Fitting a nanobody to a Streptomyces alpha-amylase

How does a binder grip a surface made largely of glycine-rich loops and short strands? Glycine offers no side chain to hold, so a partner must make do with exposed backbone and scattered aromatic, aliphatic and acidic groups. Our target is a Streptomyces sequence annotated as alpha-amylase, possibly a single domain.

Target: MAVLTTAGAAAAAPAAGEGESAPGCVQYAATWRYTHVTNACDTAYRLTVEYTDGTAVPCRDAQPGATVTFPGYGPGGNGVLRVRLCQPPR

Starting nanobody: QVQLVESGGGLVQAGGSLRLSCAASGIISRINFMGWYRQAPGKERELVAGIALKKGKLYYADSVKGRFTISRDNAKNTVYLQMNSLKPEDTAVYYCAALVIDYPQKWYWGQGTQVTVSS

The two are predicted to dock like this:
Amino acid sequence: MAVLTTAGAAAAAPAAGEGESAPGCVQYAATWRYTHVTNACDTAYRLTVEYTDGTAVPCRDAQPGATVTFPGYGPGGNGVLRVRLCQPPR
Amino acid sequence: QVQLVESGGGLVQAGGSLRLSCAASGIISRINFMGWYRQAPGKERELVAGIALKKGKLYYADSVKGRFTISRDNAKNTVYLQMNSLKPEDTAVYYCAALVIDYPQKWYWGQGTQVTVSS
């Protein structure tokens, strides 16, 4: 049974957004300069971040145990709604 | 700290309507997203609807588009969820949530209000 996601910063996937939310073992902390995303899962994932203003950022591959970085919320207060899985490669 | 107070849940027959309210208080100047999440027994908590407060972007779960409408009253720091054409599958505990731009960013949650839709 899934409950609240890890680190109260993670949220359930918004239905208006495309794609699947990253599993709960993918954790993140969003700060001014950086959003640090750590893949604590056993599986590699291709990840992106959804922001409150709809900004799109390029996907990044995260191996098990890796931390990858994305833009932080910055002066605009563009917070992180969730980390999601990228679409399969095309 | 931010506190969120929900109201408006209850029992309603399928096809009916309910209106949820969520008032935010405390240090509210850094809230940049407010919304509603729901959790049915045996299921994960999911976003139902939300508003990015700075630019007004709206978010809706696919399952509620066209039936639910989120809105806000800026003067009262309150968001509302108008739920129309309710279905039994909308039965869940509904939680208000606020995203606060802090260092790092932080989510705050209400206590939850039960919505039950009977057939």
């Amino acid at each position: 049974m899934a409950v609240l996601t890890t680190a109260g910063a993670a949220a359930a996937a918004p239905a208006a957004g495309e794609g699947e939310s990253a599993p709960g073992c993918v954790q993140y902390a969003a700060t001014w300069r950086y959003t640090h995303v750590t893949n604590a899962c056993d599986t590699a994932y291709r990840l992106t971040v959804e922001y409150t203003d709809g900004t799109a950022v390029p996907c990044r591959d995260a191996q098990p145990g890796a931390t990858v970085t994305f833009p932080g919320y910055g002066p605009g207060g563009n917070g992180v709604l969730r980390v999601r899985l990228c679409q399969p490669p095309r | 700290q931010v506190q969120l107070v929900e109201s408006g849940g209850g029992l309603v027959q399928a096809g009916g309507s309910l209106r949820l309210s969520c008032a935010a208080s405390g240090i509210i100047s850094r809230i940049n997203f407010m919304g509603w999440y729901r959790q049915a027994p045996g299921k994960e908590r999911e976003l139902v609807a939300g508003i990015a407060l700075k630019k007004g972007k709206l978010y809706y779960a696919d399952s509620v588009k066209g039936r639910f409408t989120i809105s806000r009253d800026n003067a009262k720091n309150t968001v509302y969820l108008q739920m129309n054409s309710l279905k039994p599958e909308d039965t869940a505990v509904y939680y208000c949530a606020a995203l606060v731009i802090d260092y790092p960013q932080k989510w705050y949650w209400g206590q939850g209000t039960q919505v039950t839709v009977s057939s």

Every structure and effect on binding here comes from computation, not experiment. Numbering runs sequentially along each chain, without an antibody scheme, and residues belong to the binder unless marked as the target's. Each round modifies the parent sequence, meaning the best design so far.

1. In CDR3, P104 grazes target A29, A30 and T31, while W107 rests on target A9 and L81. Suppose we claim that P104V/W107V binds better than the parent sequence. Do you agree? Result: Disagree; it is predicted to bind worse. No reliable pose emerges. Losing proline's rigidity or tryptophan's broad face could be responsible.

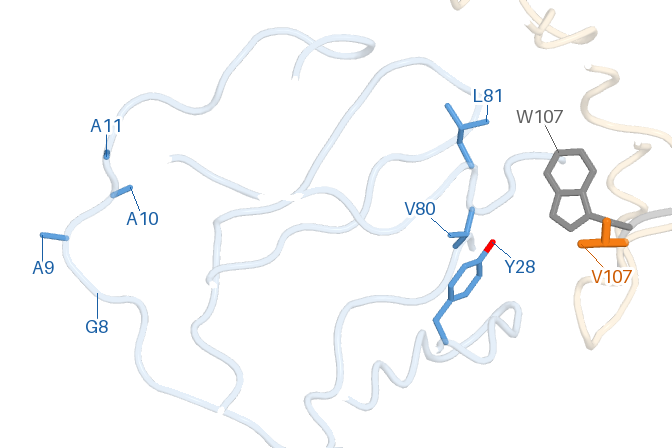
W107V near target A9, Y28 and L81, with the old side chain gray, the new one orange and target residues blue. Only one of the repeated predictions is pictured each time, with dashes for its possible hydrogen bonds; the text counts only contacts that most of the models share.

2. K57 in CDR2 lies against target D53. Q105 touches target A30 and V80 and hydrogen-bonds to their backbones and to target Y28. How would K57N/Q105W fare? Result: Likely far worse than the parent sequence. The model cannot place it confidently. Tryptophan may be too bulky for glutamine's niche, though K57N could contribute.

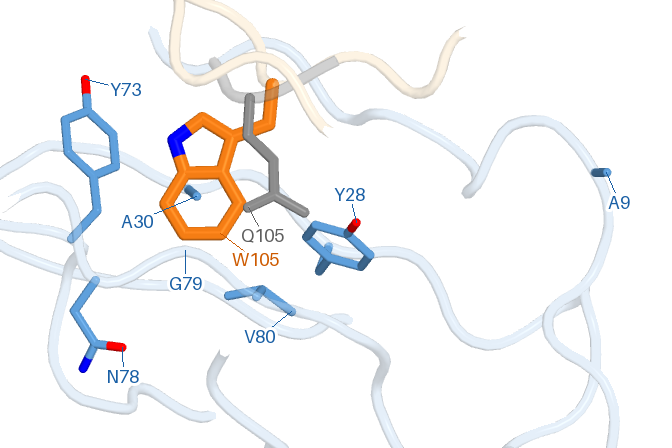
Q105W near target Y28, A30 and V80.

3. K55 forms a salt bridge with target D53. Y59 hydrogen-bonds to the backbone of target Y51 and T52 and leans on target L81. Does K55R/Y59A make a weaker binder? Result: Yes, the prediction is weaker, with no dependable pose. Arginine keeps the charge, so suspicion falls on alanine, which is too short to replace tyrosine's contacts.

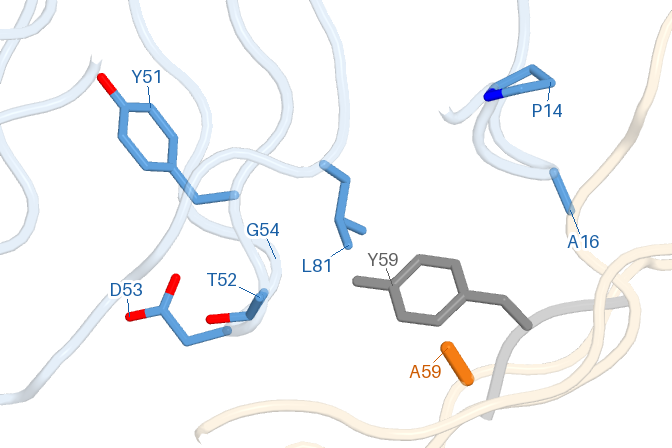
Y59A near target Y51, T52 and L81.

4. F33 in CDR1 sits against target T52 and L81. Is F33I tolerated without loss of affinity? Result: No, predicted affinity falls sharply, and the pose becomes uncertain. Both residues are hydrophobic, so the flat ring's shape probably matters.

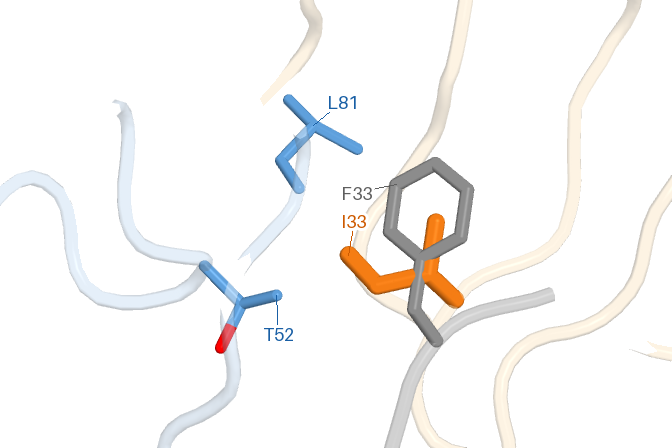
F33I beside target T52 and L81.

5. Y59 still engages target Y51, T52 and L81, and L99 covers target G79. Does Y59Q/L99G hurt binding? Result: Yes, in the model it does. No convincing complex forms. Glutamine may lack the reach, or glycine may leave a gap and loosen CDR3.

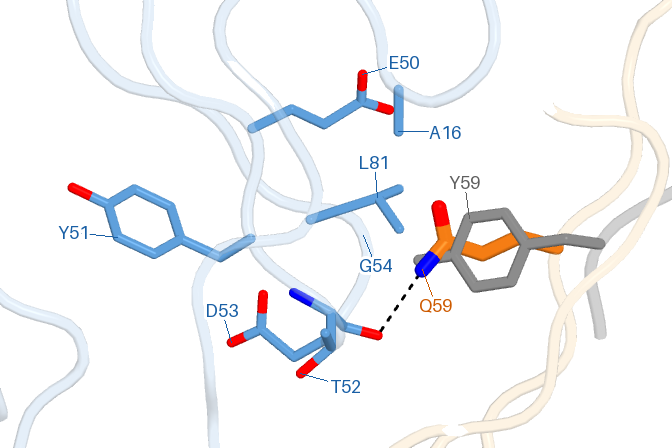
Y59Q near target E50, Y51, T52 and L81.

6. A52 touches target T52, and W107 lies on target A9 and L81. Would you agree that A52Y/W107L improves on the parent sequence? Result: Disagree; computed binding is worse, and the placement is unresolved. Tyrosine may crowd a space suited to alanine, while leucine covers less than tryptophan.

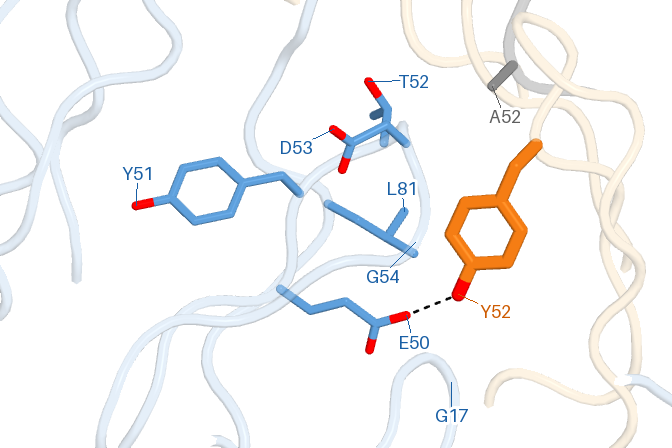
A52Y near target T52, D53 and L81.

7. Y59 holds target Y51, T52 and L81, and I101 contacts target Y73 and G77. Were the binder to carry Y59R/I101W, how would it do? Result: Likely better, and this becomes the parent sequence. R59 forms a salt bridge with target E50 while retaining the target's Y51 backbone and L81. W101 spreads over target W32, Y73, P75 and G77 and hydrogen-bonds to the backbone of target G74. Nearby, Q105 trades its bonds to target Y28 and A30 for one to target Y73. Charge pairing and a broad ring against an exposed loop both plausibly help, but we cannot divide the credit.

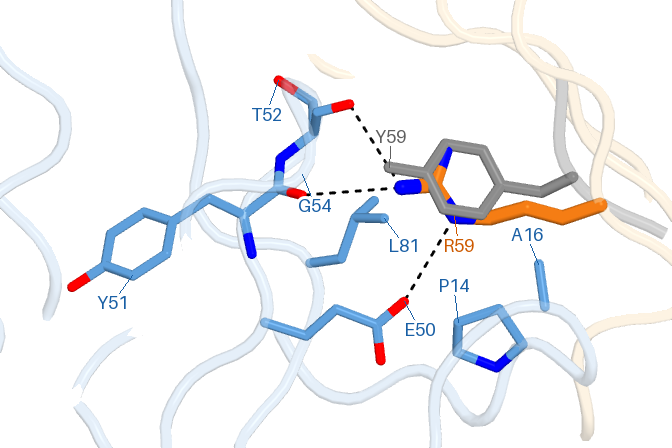
Y59R near target E50, Y51, T52 and L81.

8. L58 has no consistent partner, and W107 now rests on target L81. Would L58M/W107R weaken the binder? Result: Yes, weaker binding is expected. M58 stays unengaged, and R107 hydrogen-bonds to target Y28 and the backbone of target L81. However, L99 slips from target G79 to L81, and W101 loses target G77. The new bonds may not repay the disturbed packing.

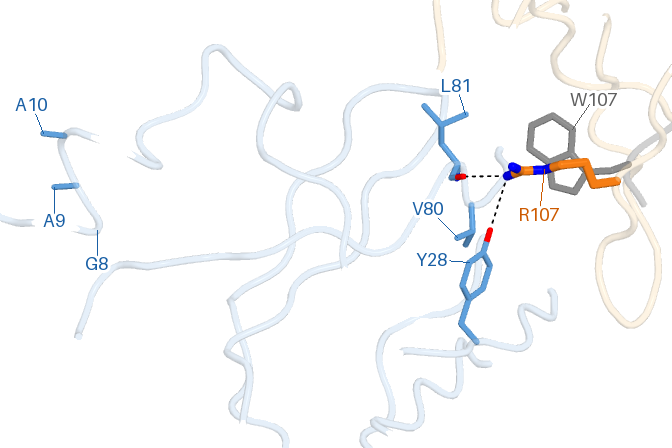
W107R near target Y28, V80 and L81.

9. P104 only brushes target A30 and Y73. Can it become arginine, P104R, without cost? Result: No, much of the predicted affinity is lost. R104 and Y103 both gain backbone bonds to target Y73, so contacts do not explain the drop. Proline may be holding CDR3 in shape.

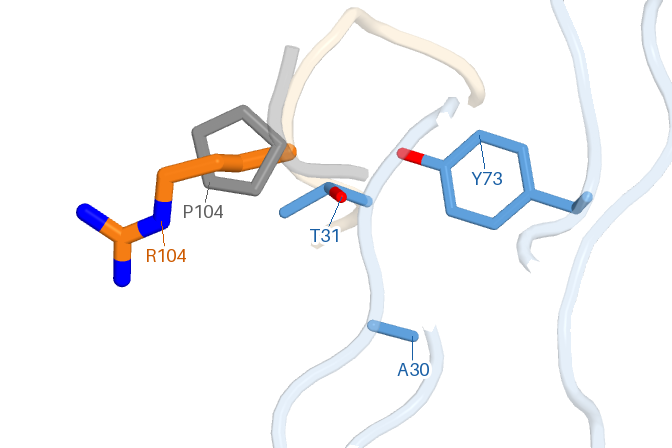
P104R near target A30, T31 and Y73.

10. K57 now makes no lasting contact, and Y103 lies against target T31 and W32. Does K57L/Y103H hurt binding? Result: No, it is predicted to help, and both swaps enter the parent sequence. L57 skims target T52, D53 and G54, H103 keeps target W32, and A52 regains target T52. CDR2 may seat more snugly, but these modest changes give no clear explanation.

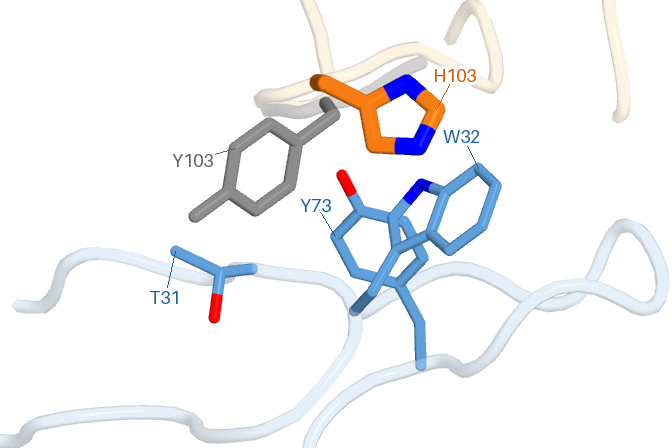
Y103H near target T31, W32 and Y73.

11. F33 contacts target T52 and L81, and D102 bonds through its backbone to target Y73. The claim is that F33W/D102Y binds better. Agree or disagree? Result: Disagree; it is modelled as far worse. Both positions keep their partners, although W101 loses target W32. That seems too little to explain the drop, and either larger ring might strain the fit.

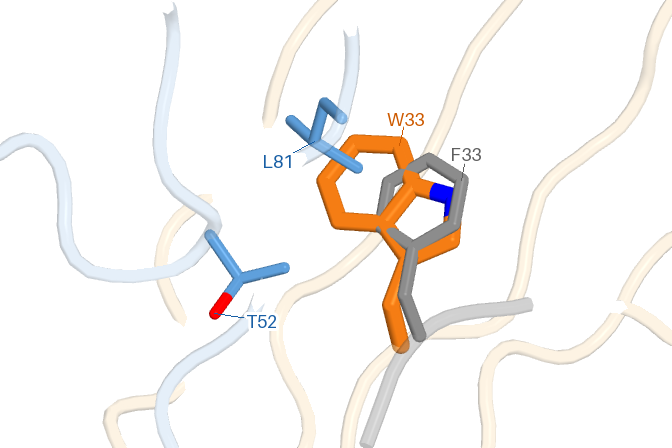
F33W beside target T52 and L81.

12. F33 and A52 both meet target T52, with F33 also reaching target L81. What would F33N/A52R do against the target? Result: Likely far worse than the parent sequence, with no trustworthy pose. Asparagine removes the ring, and arginine puts a long charged chain where a methyl group fitted. Either could spoil the packing.

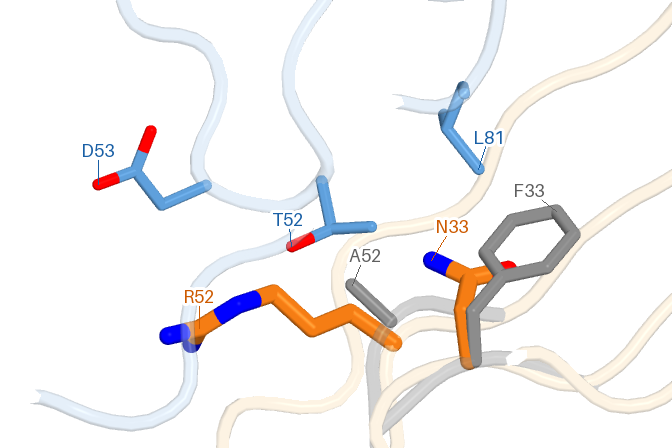
F33N/A52R laid onto the earlier design's pose, near target T52, D53 and L81.

13. D102 holds target Y73 through its backbone alone. Does D102V give a weaker binder? Result: Yes, computed binding is weaker. The bond survives, so the contacts offer no reason. Branched valine may restrict the loop's backbone unfavorably.

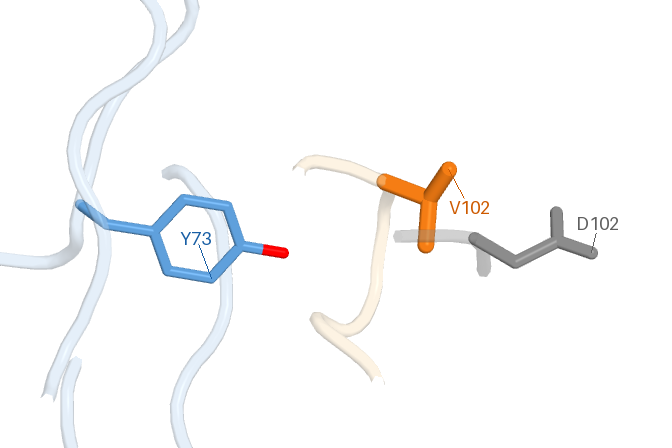
D102V beside target Y73.

14. K55 now lies against target D53 without a salt bridge. Is K55N tolerated? Result: Yes, predicted affinity even improves, and the swap joins the parent sequence. N55 hydrogen-bonds to the backbone of target D53. A short amide making a defined bond probably serves better than a flexible lysine that only leans there.

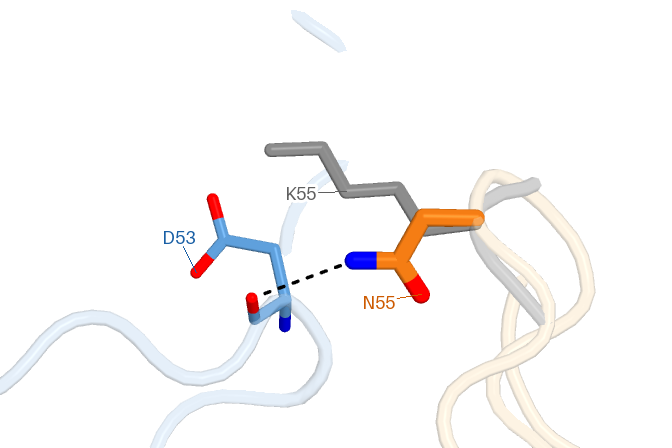
K55N beside target D53, with the old binder laid onto the new pose.

15. D102 retains its backbone bond to target Y73. Does D102G hurt binding? Result: No, predicted binding is essentially unchanged, and the parent sequence keeps aspartate. G102 bonds through its backbone to target W32 and Y73. The acid appears dispensable, which fits the idea that backbone geometry matters here.

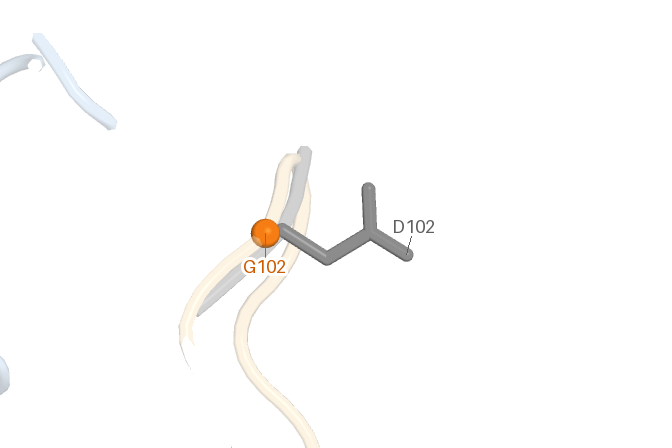
D102G, with no target residue close enough to be drawn.

16. H103 rests on target W32, and W107 on target L81. Do you accept that H103G/W107F is the better binder? Result: It is predicted to be far worse. F107 keeps target L81, but G103 merely grazes target Y73. The pose shifts, and W101 loses target G74, P75 and G77. One or both original rings may brace CDR3.

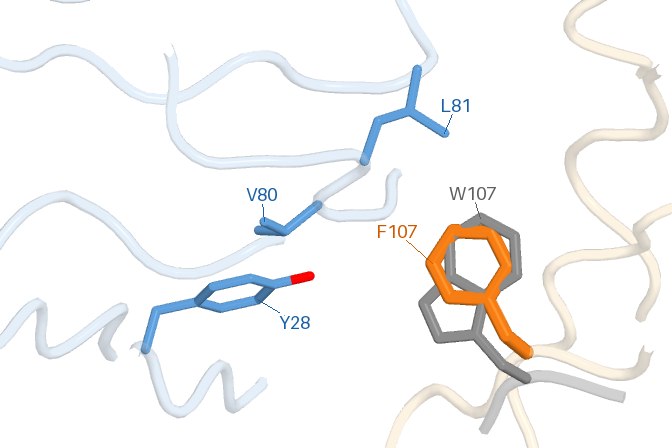
W107F near target Y28, V80 and L81.

17. W101 covers target Y73, P75 and G77 and bonds to the backbone of target G74, while W107 contacts target L81. How would W101M/W107I fare? Result: Likely far worse than the parent sequence. In a shifted pose, M101 touches target Y73, N78 and G79, I107 has no stable partner, and N32 leaves target N78 for T52. Methionine cannot donate tryptophan's hydrogen bond, and neither replacement supplies a flat face, so both may contribute.

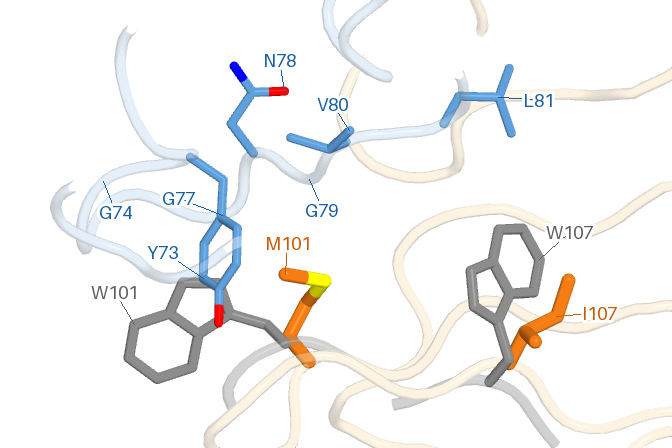
W101M/W107I near target Y73, G74, G77 and L81.

The best design comes from round 14 and carries K55N/K57L/Y59R/I101W/Y103H. It is predicted to bind far better than the start, with a moderately confident interface.

Final nanobody: QVQLVESGGGLVQAGGSLRLSCAASGIISRINFMGWYRQAPGKERELVAGIALKNGLLRYADSVKGRFTISRDNAKNTVYLQMNSLKPEDTAVYYCAALVWDHPQKWYWGQGTQVTVSS

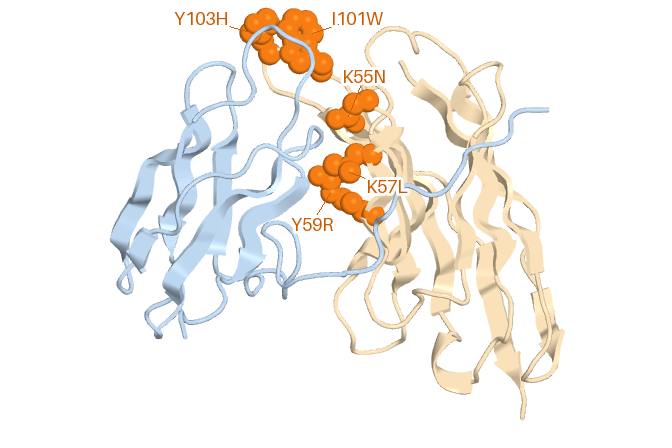
The final complex, with the target pale blue, the binder pale orange and side chains that differ from the start as orange spheres.

So what does this target want? The predictions favor packing around target T52 and L81, supplied by phenylalanine at 33, a long cationic side chain at 59 that also reaches target E50, and tryptophan at 107. Along the target loop from Y73 to V80, they favor a broad, hydrogen-bonding ring at 101, supported by L99 and by backbone-directed bonds from N32, K54, D102 and Q105. A short amide at 55 suits target D53, and histidine at 103 fits against target W32. The evidence for 57, 59, 101, 103 and 107 comes only from paired swaps.

The same predictions argue against replacing F33, P104 or W107, adding bulk at 52 or 105, or putting valine at 102, where glycine is tolerated. An extra hydrogen bond is no guarantee of a gain if it costs packing or loop shape.